# Designing a nanobody against a flax pectinesterase inhibitor domain-containing protein

Target, from Linum tenue: MEDLVGVSMKLTARNATRIVKRISRMLITRGAAMDPYCRHALGDCLELYADAKGELNDAAKDVFEYRDCFKANVEVSAAMDSASTCEDGFRERRYRSGHPLAVENEVFFRLTAVLLSFINMLHYN

Starting nanobody, numbered sequentially along the chain: QVKLQESGGGLVQPGESLTLSCAVSVRGGYIDEMGWYRQAPGKQREMVASINDFFNPLYLDSVKGRFTVSRDNTKNTVKLQMNSLKPEDTAIYYCNADIAEGLDSYDYWGQGTQVTVSS

Predicted starting complex, target first:
């Protein structure tokens, strides 16, 4: 079970890192031509995913160094909420479908859900 | 060790085309993003195009519609098709790869290839 948690944690944390770097590239390449609502929403998502990256790093320490699966569950749940909150930011405006992070938000949400399931199995043995 | 090998630069006339190619040698790493940056004399390096592992490209607005980035994950190669070249495209073009290592990823750079569009 620890091997599955380790692999899932690694993939999820790497996915968060990729999303942060991808958003940064969008903001750099699209510049002043980008719709102000899209730029604002991307900026919010950048902060949300940067926070999620930190939460996943902390969760890895809590599982493997401190054996605190309860705290790790809280941290991964907070990271999962970053994807939902980022998605909600786009849907509130006029980017209901085809917005630039729709796939990233869905994949990250699913990865955090799988990671939570594995952490919960480790907690129960 | 990561190595990036660029090819395809040269001297061309305005309106002509060039294809840049870059092969990435990596052992045990996963390539998250590949792309091309350029630096003209006296200017800062700027991102021209990038492409992620889902094949979704990003382009600098001034090259959109003229340049096409593509990647081949079997060969770990990124290409930049540059059409309708203008004198303002004159720069050193650098290959870039963002390679995953553990929970983080790191940018690696080629040595650059010169593209010159005569005025």
């Amino acid at each position: 079970m620890e091997d599955l948690v380790g692999v899932s944690m690694k993939l999820t944390a790497r996915n968060a890192t990729r999303i942060v770097k991808r958003i940064s590239r969008m903001l750099i390449t699209r510049g002043a031509a980008m719709d102000p609502y899209c730029r604002h929403a991307l900026g919010d998502c950048l902060e949300l995913y940067a926070d999620a990256k930190g939460e996943l790093n902390d969760a890895a320490k809590d599982v493997f160094e401190y054996r605190d699966c309860f705290k790790a569950n809280v941290e991964v749940s907070a990271a999962m909420d970053s994807a939902s909150t980022c998605e909600d930011g786009f849907r509130e405006r006029r980017y209901r479908s085809g917005h630039p992070l729709a796939v990233e938000n869905e994949v990250f949400f699913r990865l955090t859900a799988v990671l939570l399931s594995f952490i919960n199995m480790l907690h129960y043995n | 060790q990561v190595k990036l090998q660029e090819s395809g630069g040269g001297l061309v006339q305005p309106g002509e085309s060039l294809t840049l190619s870059c092969a990435v040698s990596v052992r045990g790493g996963y390539i998250d993003e590949m792309g091309w940056y350029r630096q003209a004399p006296g200017k800062q390096r700027e991102m021209v195009a990038s492409i992620n592992d889902f094949f979704n490209p990003l382009y600098l607005d001034s090259v959109k519609g003229r340049f096409t980035v593509s990647r081949d994950n079997t060969k770990n190669t990124v290409k930049l098709q540059m059409n309708s070249l203008k004198p303002e495209d004159t720069a050193i073009y650098y290959c870039n790869a963002d390679i995953a290592e553990g929970l983080d990823s790191y940018d690696y750079w080629g040595q650059g290839t010169q593209v010159t569009v005569s005025s």

All structures and binding outcomes here are computed predictions, with no experimental measurement behind them.

## Round 1: L58S

The binder's L58, in CDR2, packs against target R22, R25 and M26. L58S is expected to weaken binding greatly. The variant has no reliable pose, probably because serine is too small and polar to cover the methionine and the arginines' aliphatic stems. The starting sequence remains the working design.

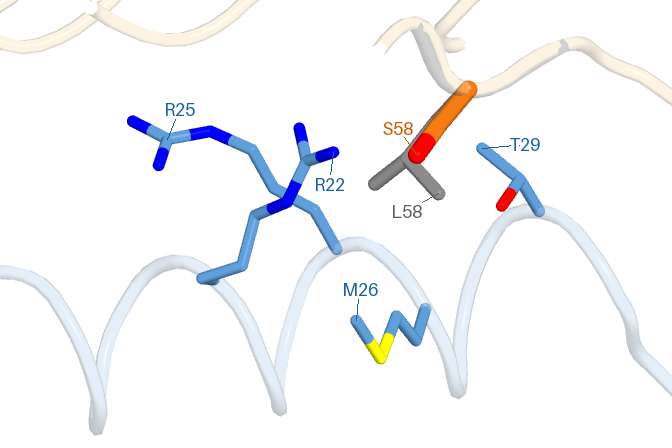
L58S overlaid on the earlier pose near target R22, R25, M26 and T29, with the old side chain gray, the new one orange and target residues blue. Throughout, dashed lines are the polar contacts of just the one model drawn; only those that persist from model to model count as bonds in the text.

## Round 2: P57V

P57, in CDR2, makes no steady contact with the target. Scoring P57V suggests poorer binding, and its placement is uncertain. Lost contacts cannot explain this, but proline's rigid backbone may help position the neighboring L58. Proline stays.

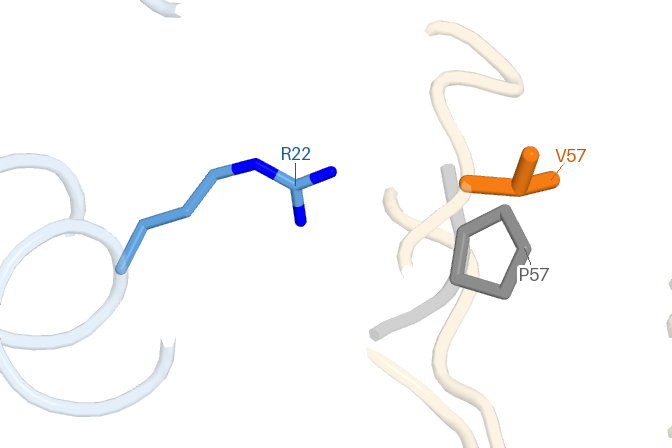
P57V near target R22.

## Round 3: N52Q/D104Y

N52 in CDR2 grazes target R22, while D104 in CDR3 forms a salt bridge with target K53. Computationally, the binder carrying N52Q/D104Y binds far less favorably than the working design. No dependable complex emerges. Tyrosine cannot preserve the salt bridge, but the longer glutamine could also be responsible. Neither is kept.

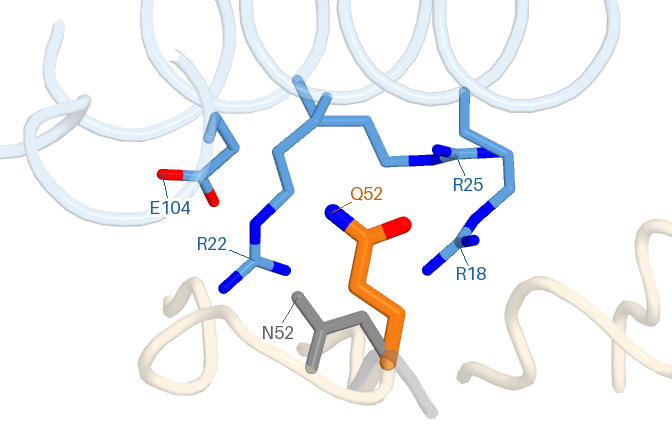
N52Q overlaid on the earlier pose, with target R18, R22, R25 and E104.

## Round 4: E33D/P57V

E33 in CDR1 packs against target R25 and pairs with its charge, whereas P57 has no stable partner. E33D/P57V is expected to weaken binding sharply. The pose is unresolved, and the pair is dropped. Aspartate keeps the charge but may lack the reach, although P57V is already unfavorable alone.

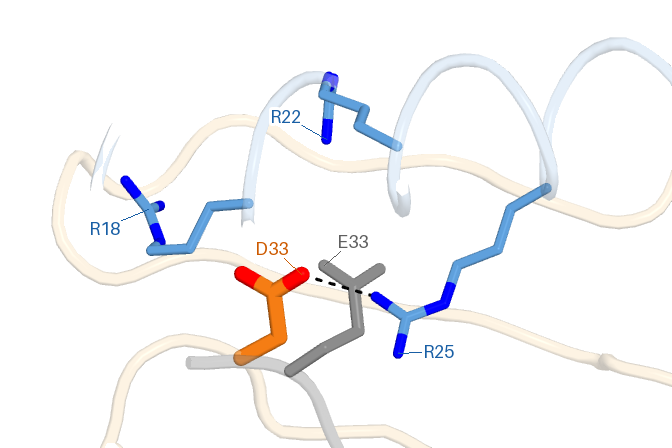
E33D with target R18, R22 and R25.

## Round 5: D53F/D98Y

D53 in CDR2 has no consistent target contact. D98 in CDR3 lies against target K21 and forms salt bridges with K21 and R25. Scoring D53F/D98Y suggests much poorer binding, with no credible placement. Removing acidic groups from a surface that faces basic residues is a plausible cause, though the effects cannot be separated. Both aspartates remain.

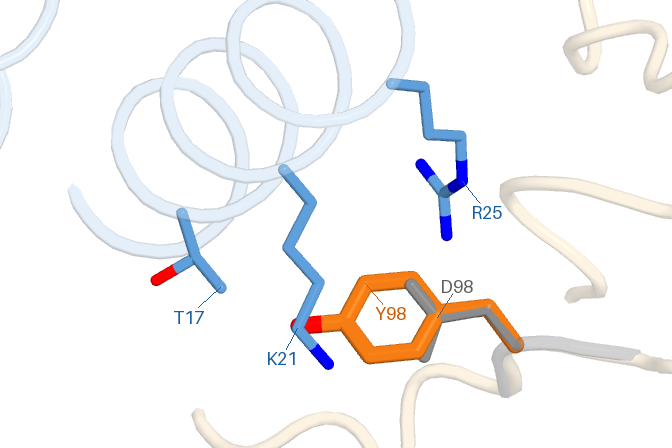
D98Y overlaid on the earlier pose, with target T17, K21 and R25.

## Round 6: Y30F/D32L

In CDR1, Y30 rests on target R14 and D32 forms a salt bridge with target R18. In the calculation, Y30F/D32L binds much less well than the working design. It does not settle into a clear pose and is discarded. The loss of either the hydroxyl or the carboxylate might matter beside these arginines.

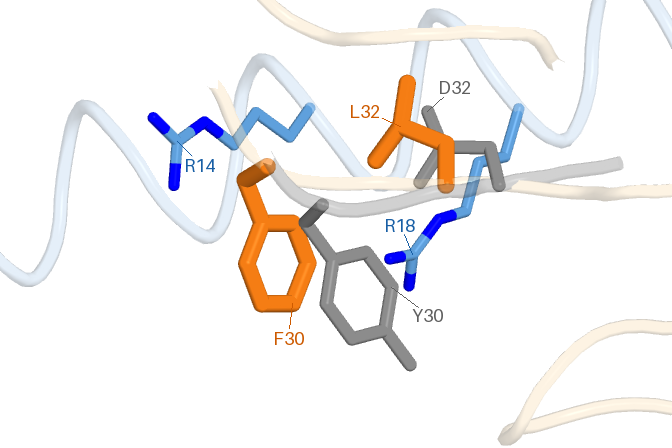
Y30F and D32L with target R14 and R18.

## Round 7: Y106N

Y106 in CDR3 only brushes target K21. Y106N is expected to leave binding about as it is. Asparagine brushes K21 too, suggesting that the ring contributes little. Elsewhere, binder D61 gains a salt bridge with target R30 and binder G102 a backbone hydrogen bond to target R14, without net benefit. The working design is unchanged.

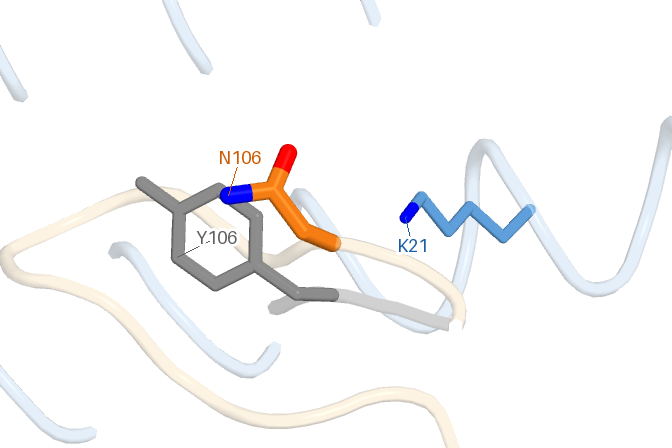
Y106N beside target K21.

## Round 8: D98N

This substitution alters only D98, the binder's charged partner for target K21 and R25. Scoring D98N suggests far poorer binding, and the complex cannot be placed with confidence. Asparagine is nearly the same size as aspartate but neutral, so charge is probably what matters, consistent with round 5. D98 is retained.

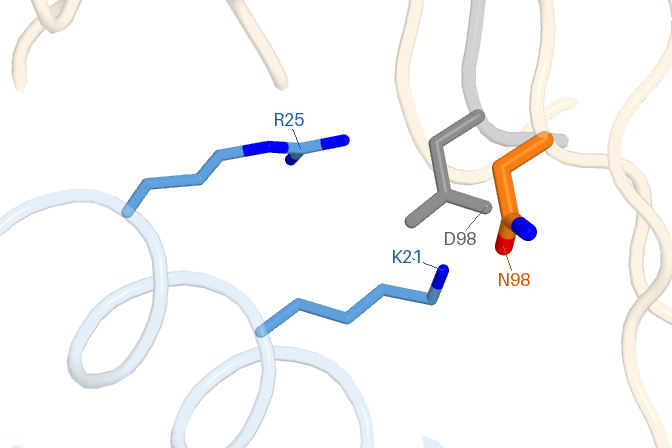
D98N with target K21 and R25.

## Round 9: F54Y

F54 in CDR2 makes only glancing contact with target R18. Computationally, the binder carrying F54Y compares favorably with the working design. Y54 packs against target V103 and hydrogen bonds to target E104. The added hydroxyl likely helps the ring settle on a patch that is both nonpolar and polar. F54Y enters the working design.

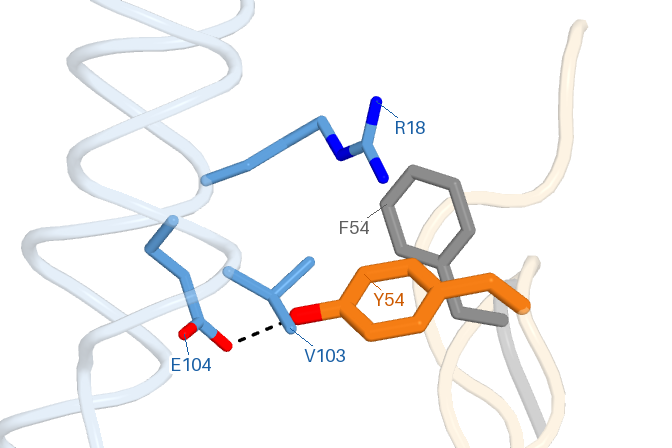
F54Y with target R18, V103 and E104.

## Round 10: L58F

L58 still lies across target R22, R25 and M26. L58F is expected to weaken binding. The ring packs on target M26 and P100 but leaves the arginines. Binder N52 and N56 gain hydrogen bonds to target E104, and N56 meets target V103, while the binder loses its E33 salt bridge to R25 and its N52 packing on R22. With serine also unfavorable, leucine's size and shape seem to suit this site, and it stays.

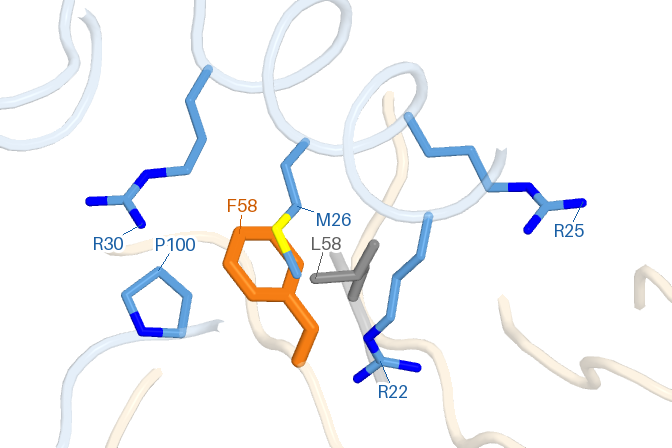
L58F with target R22, R25, M26, R30 and P100.

## Round 11: L103Y/S105V

In CDR3, L103 packs on target K10, and S105 hydrogen bonds to target K21 through backbone and side chain. Scoring L103Y/S105V suggests much better binding. Y103 spreads over target M9, K10 and A60, while V105 packs against target R14, T17 and K21. Binder D104 gains a hydrogen bond to T17, and binder D61 contacts target R30.

Broader packing apparently outweighs the loss of serine's hydrogen bonds and of the salt bridges from binder D98 to K21 and binder D107 to R25. Neither substitution can be credited alone, and both are carried forward.

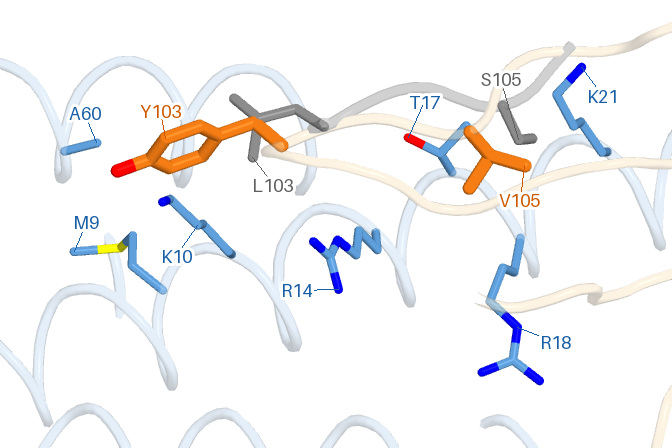
L103Y and S105V with target M9, K10, R14, T17, R18, K21 and A60.

## Round 12: S50T/Y103E

S50 in CDR2 lightly touches target R22 and R25, and Y103 covers target M9, K10 and A60. As modelled, S50T/Y103E binds far less favorably than the working design. No trustworthy pose results, and the pair is set aside. Glutamate may suit that largely nonpolar patch poorly, or threonine's extra methyl may crowd the arginines.

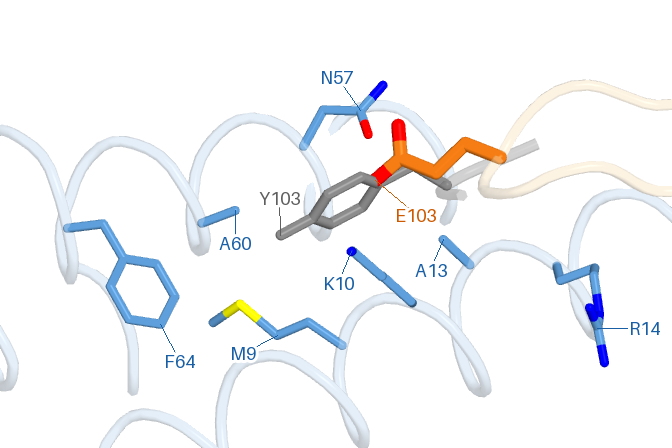
Y103E with target M9, K10, A13, R14, N57, A60 and F64.

## Round 13: D32Y

D32 packs against target R18 and forms a salt bridge with it. D32Y is expected to improve binding. Y32 lies against both R14 and R18 of the target. Binder N96 gains a hydrogen bond to target R25, while binder E33 loses its salt bridge there. An aromatic face can stack on arginine, which may repay the lost charge and is something the leucine of round 6 could not offer. D32Y joins the working design.

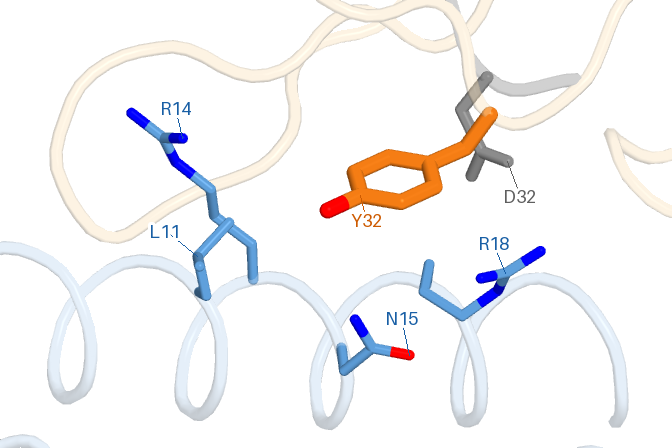
D32Y with target L11, R14, N15 and R18.

## Round 14: Y59W

Y59 in CDR2 has only marginal contact with target T29. Scoring Y59W suggests essentially unchanged binding. Tryptophan is just as peripheral, so its larger ring probably finds nothing more to cover. Tyrosine is kept.

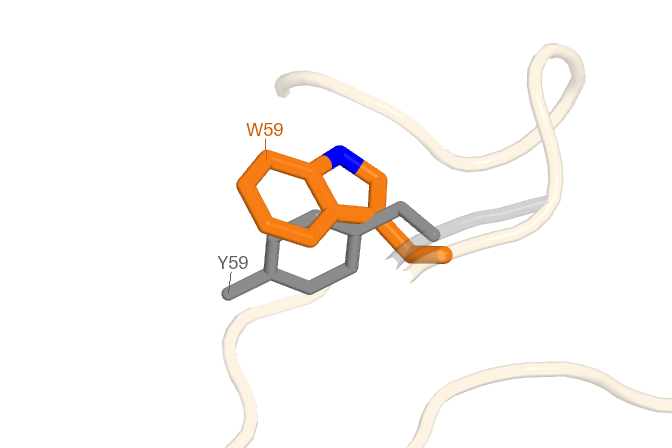
Y59W, with no target residue close enough to be drawn.

## Round 15: S50D/Y103F

S50 skims target R22 and R25, while Y103 packs on target M9, K10, A13 and A60. Computationally, S50D/Y103F compares very unfavorably with the working design. Its pose is uncertain, and it is not adopted. As in round 12, both positions change together, so the cause could be little room at position 50, a benefit from the Y103 hydroxyl, or both.

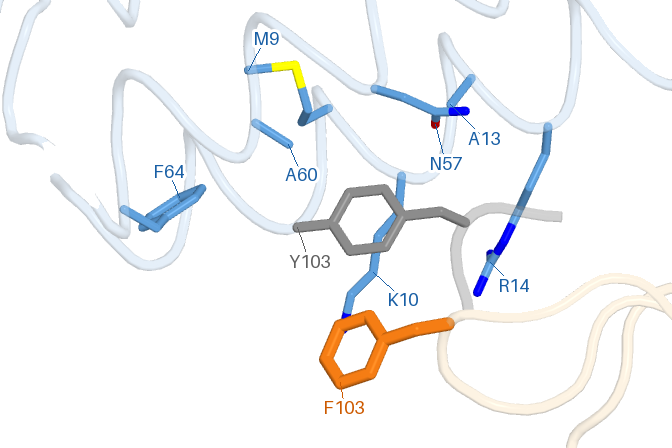
Y103F overlaid on the earlier pose, with target M9, K10, A13, R14, N57, A60 and F64.

## Round 16: E33P

E33 now packs against target R22 and R25, with its salt bridge directed to R22. E33P is expected to weaken binding severely. No convincing complex forms. Proline removes both charge and reach, and may also distort CDR1, so glutamate stays.

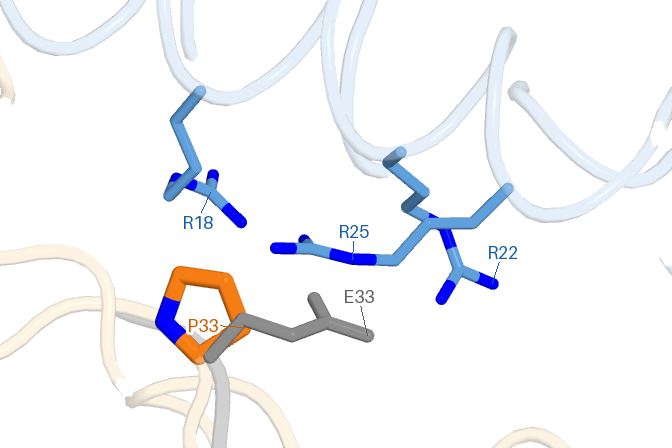
E33P with target R18, R22 and R25.

## Round 17: Y54N/D104T

Y54 rests on target V103, and binder D104 hydrogen bonds to target T17 while pairing with target K53. Scoring Y54N/D104T suggests much poorer binding, without a well-defined pose. Losing the ring, the charge or both could account for this. Neither substitution is kept.

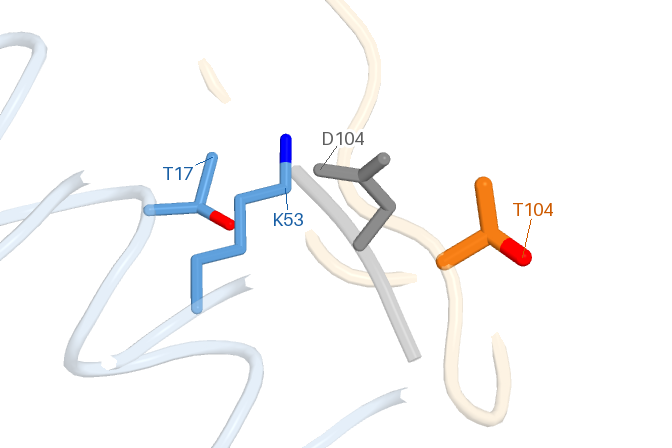
D104T overlaid on the earlier pose, with target T17 and K53.

## The final design

The best design is that of round 13, carrying D32Y/F54Y/L103Y/S105V. It is predicted to bind far better than the starting nanobody, with a confidently modelled interface.

Final sequence: QVKLQESGGGLVQPGESLTLSCAVSVRGGYIYEMGWYRQAPGKQREMVASINDYFNPLYLDSVKGRFTVSRDNTKNTVKLQMNSLKPEDTAIYYCNADIAEGYDVYDYWGQGTQVTVSS

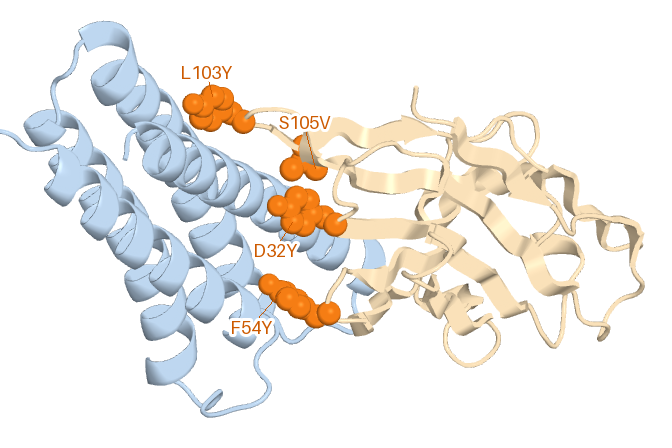
The final complex, with the target pale blue, the binder pale orange and side chains that differ from the start as orange spheres.

## What this target wants from a binder

The site is helical and rich in arginine and lysine, and the predictions favor a mixture of acidic and packing side chains against it. The clearest case for charge is binder D98, which pairs with target R25. Binder E33 pairs with target R22, and binder D104 with target K53, although D104 is only ever changed alongside another residue.

For packing, the predictions favor the binder's L58 over target R22, R25 and M26, its Y32 against target R14 and R18, and its Y54 on target V103. In CDR3, Y103 and V105 are favored as a pair, covering the target helix from M9 to K21 and reaching A60. Binder positions 59 and 106 appear peripheral, each tolerating the replacement tried.

The predictions argue against neutralizing binder D98, putting proline at position 33, swapping P57 for valine, or making L58 small and polar or aromatic. Changing S50 and Y103 together is also disfavored. A salt bridge can be worth trading, as at position 32, where the replacement packs more broadly against the target.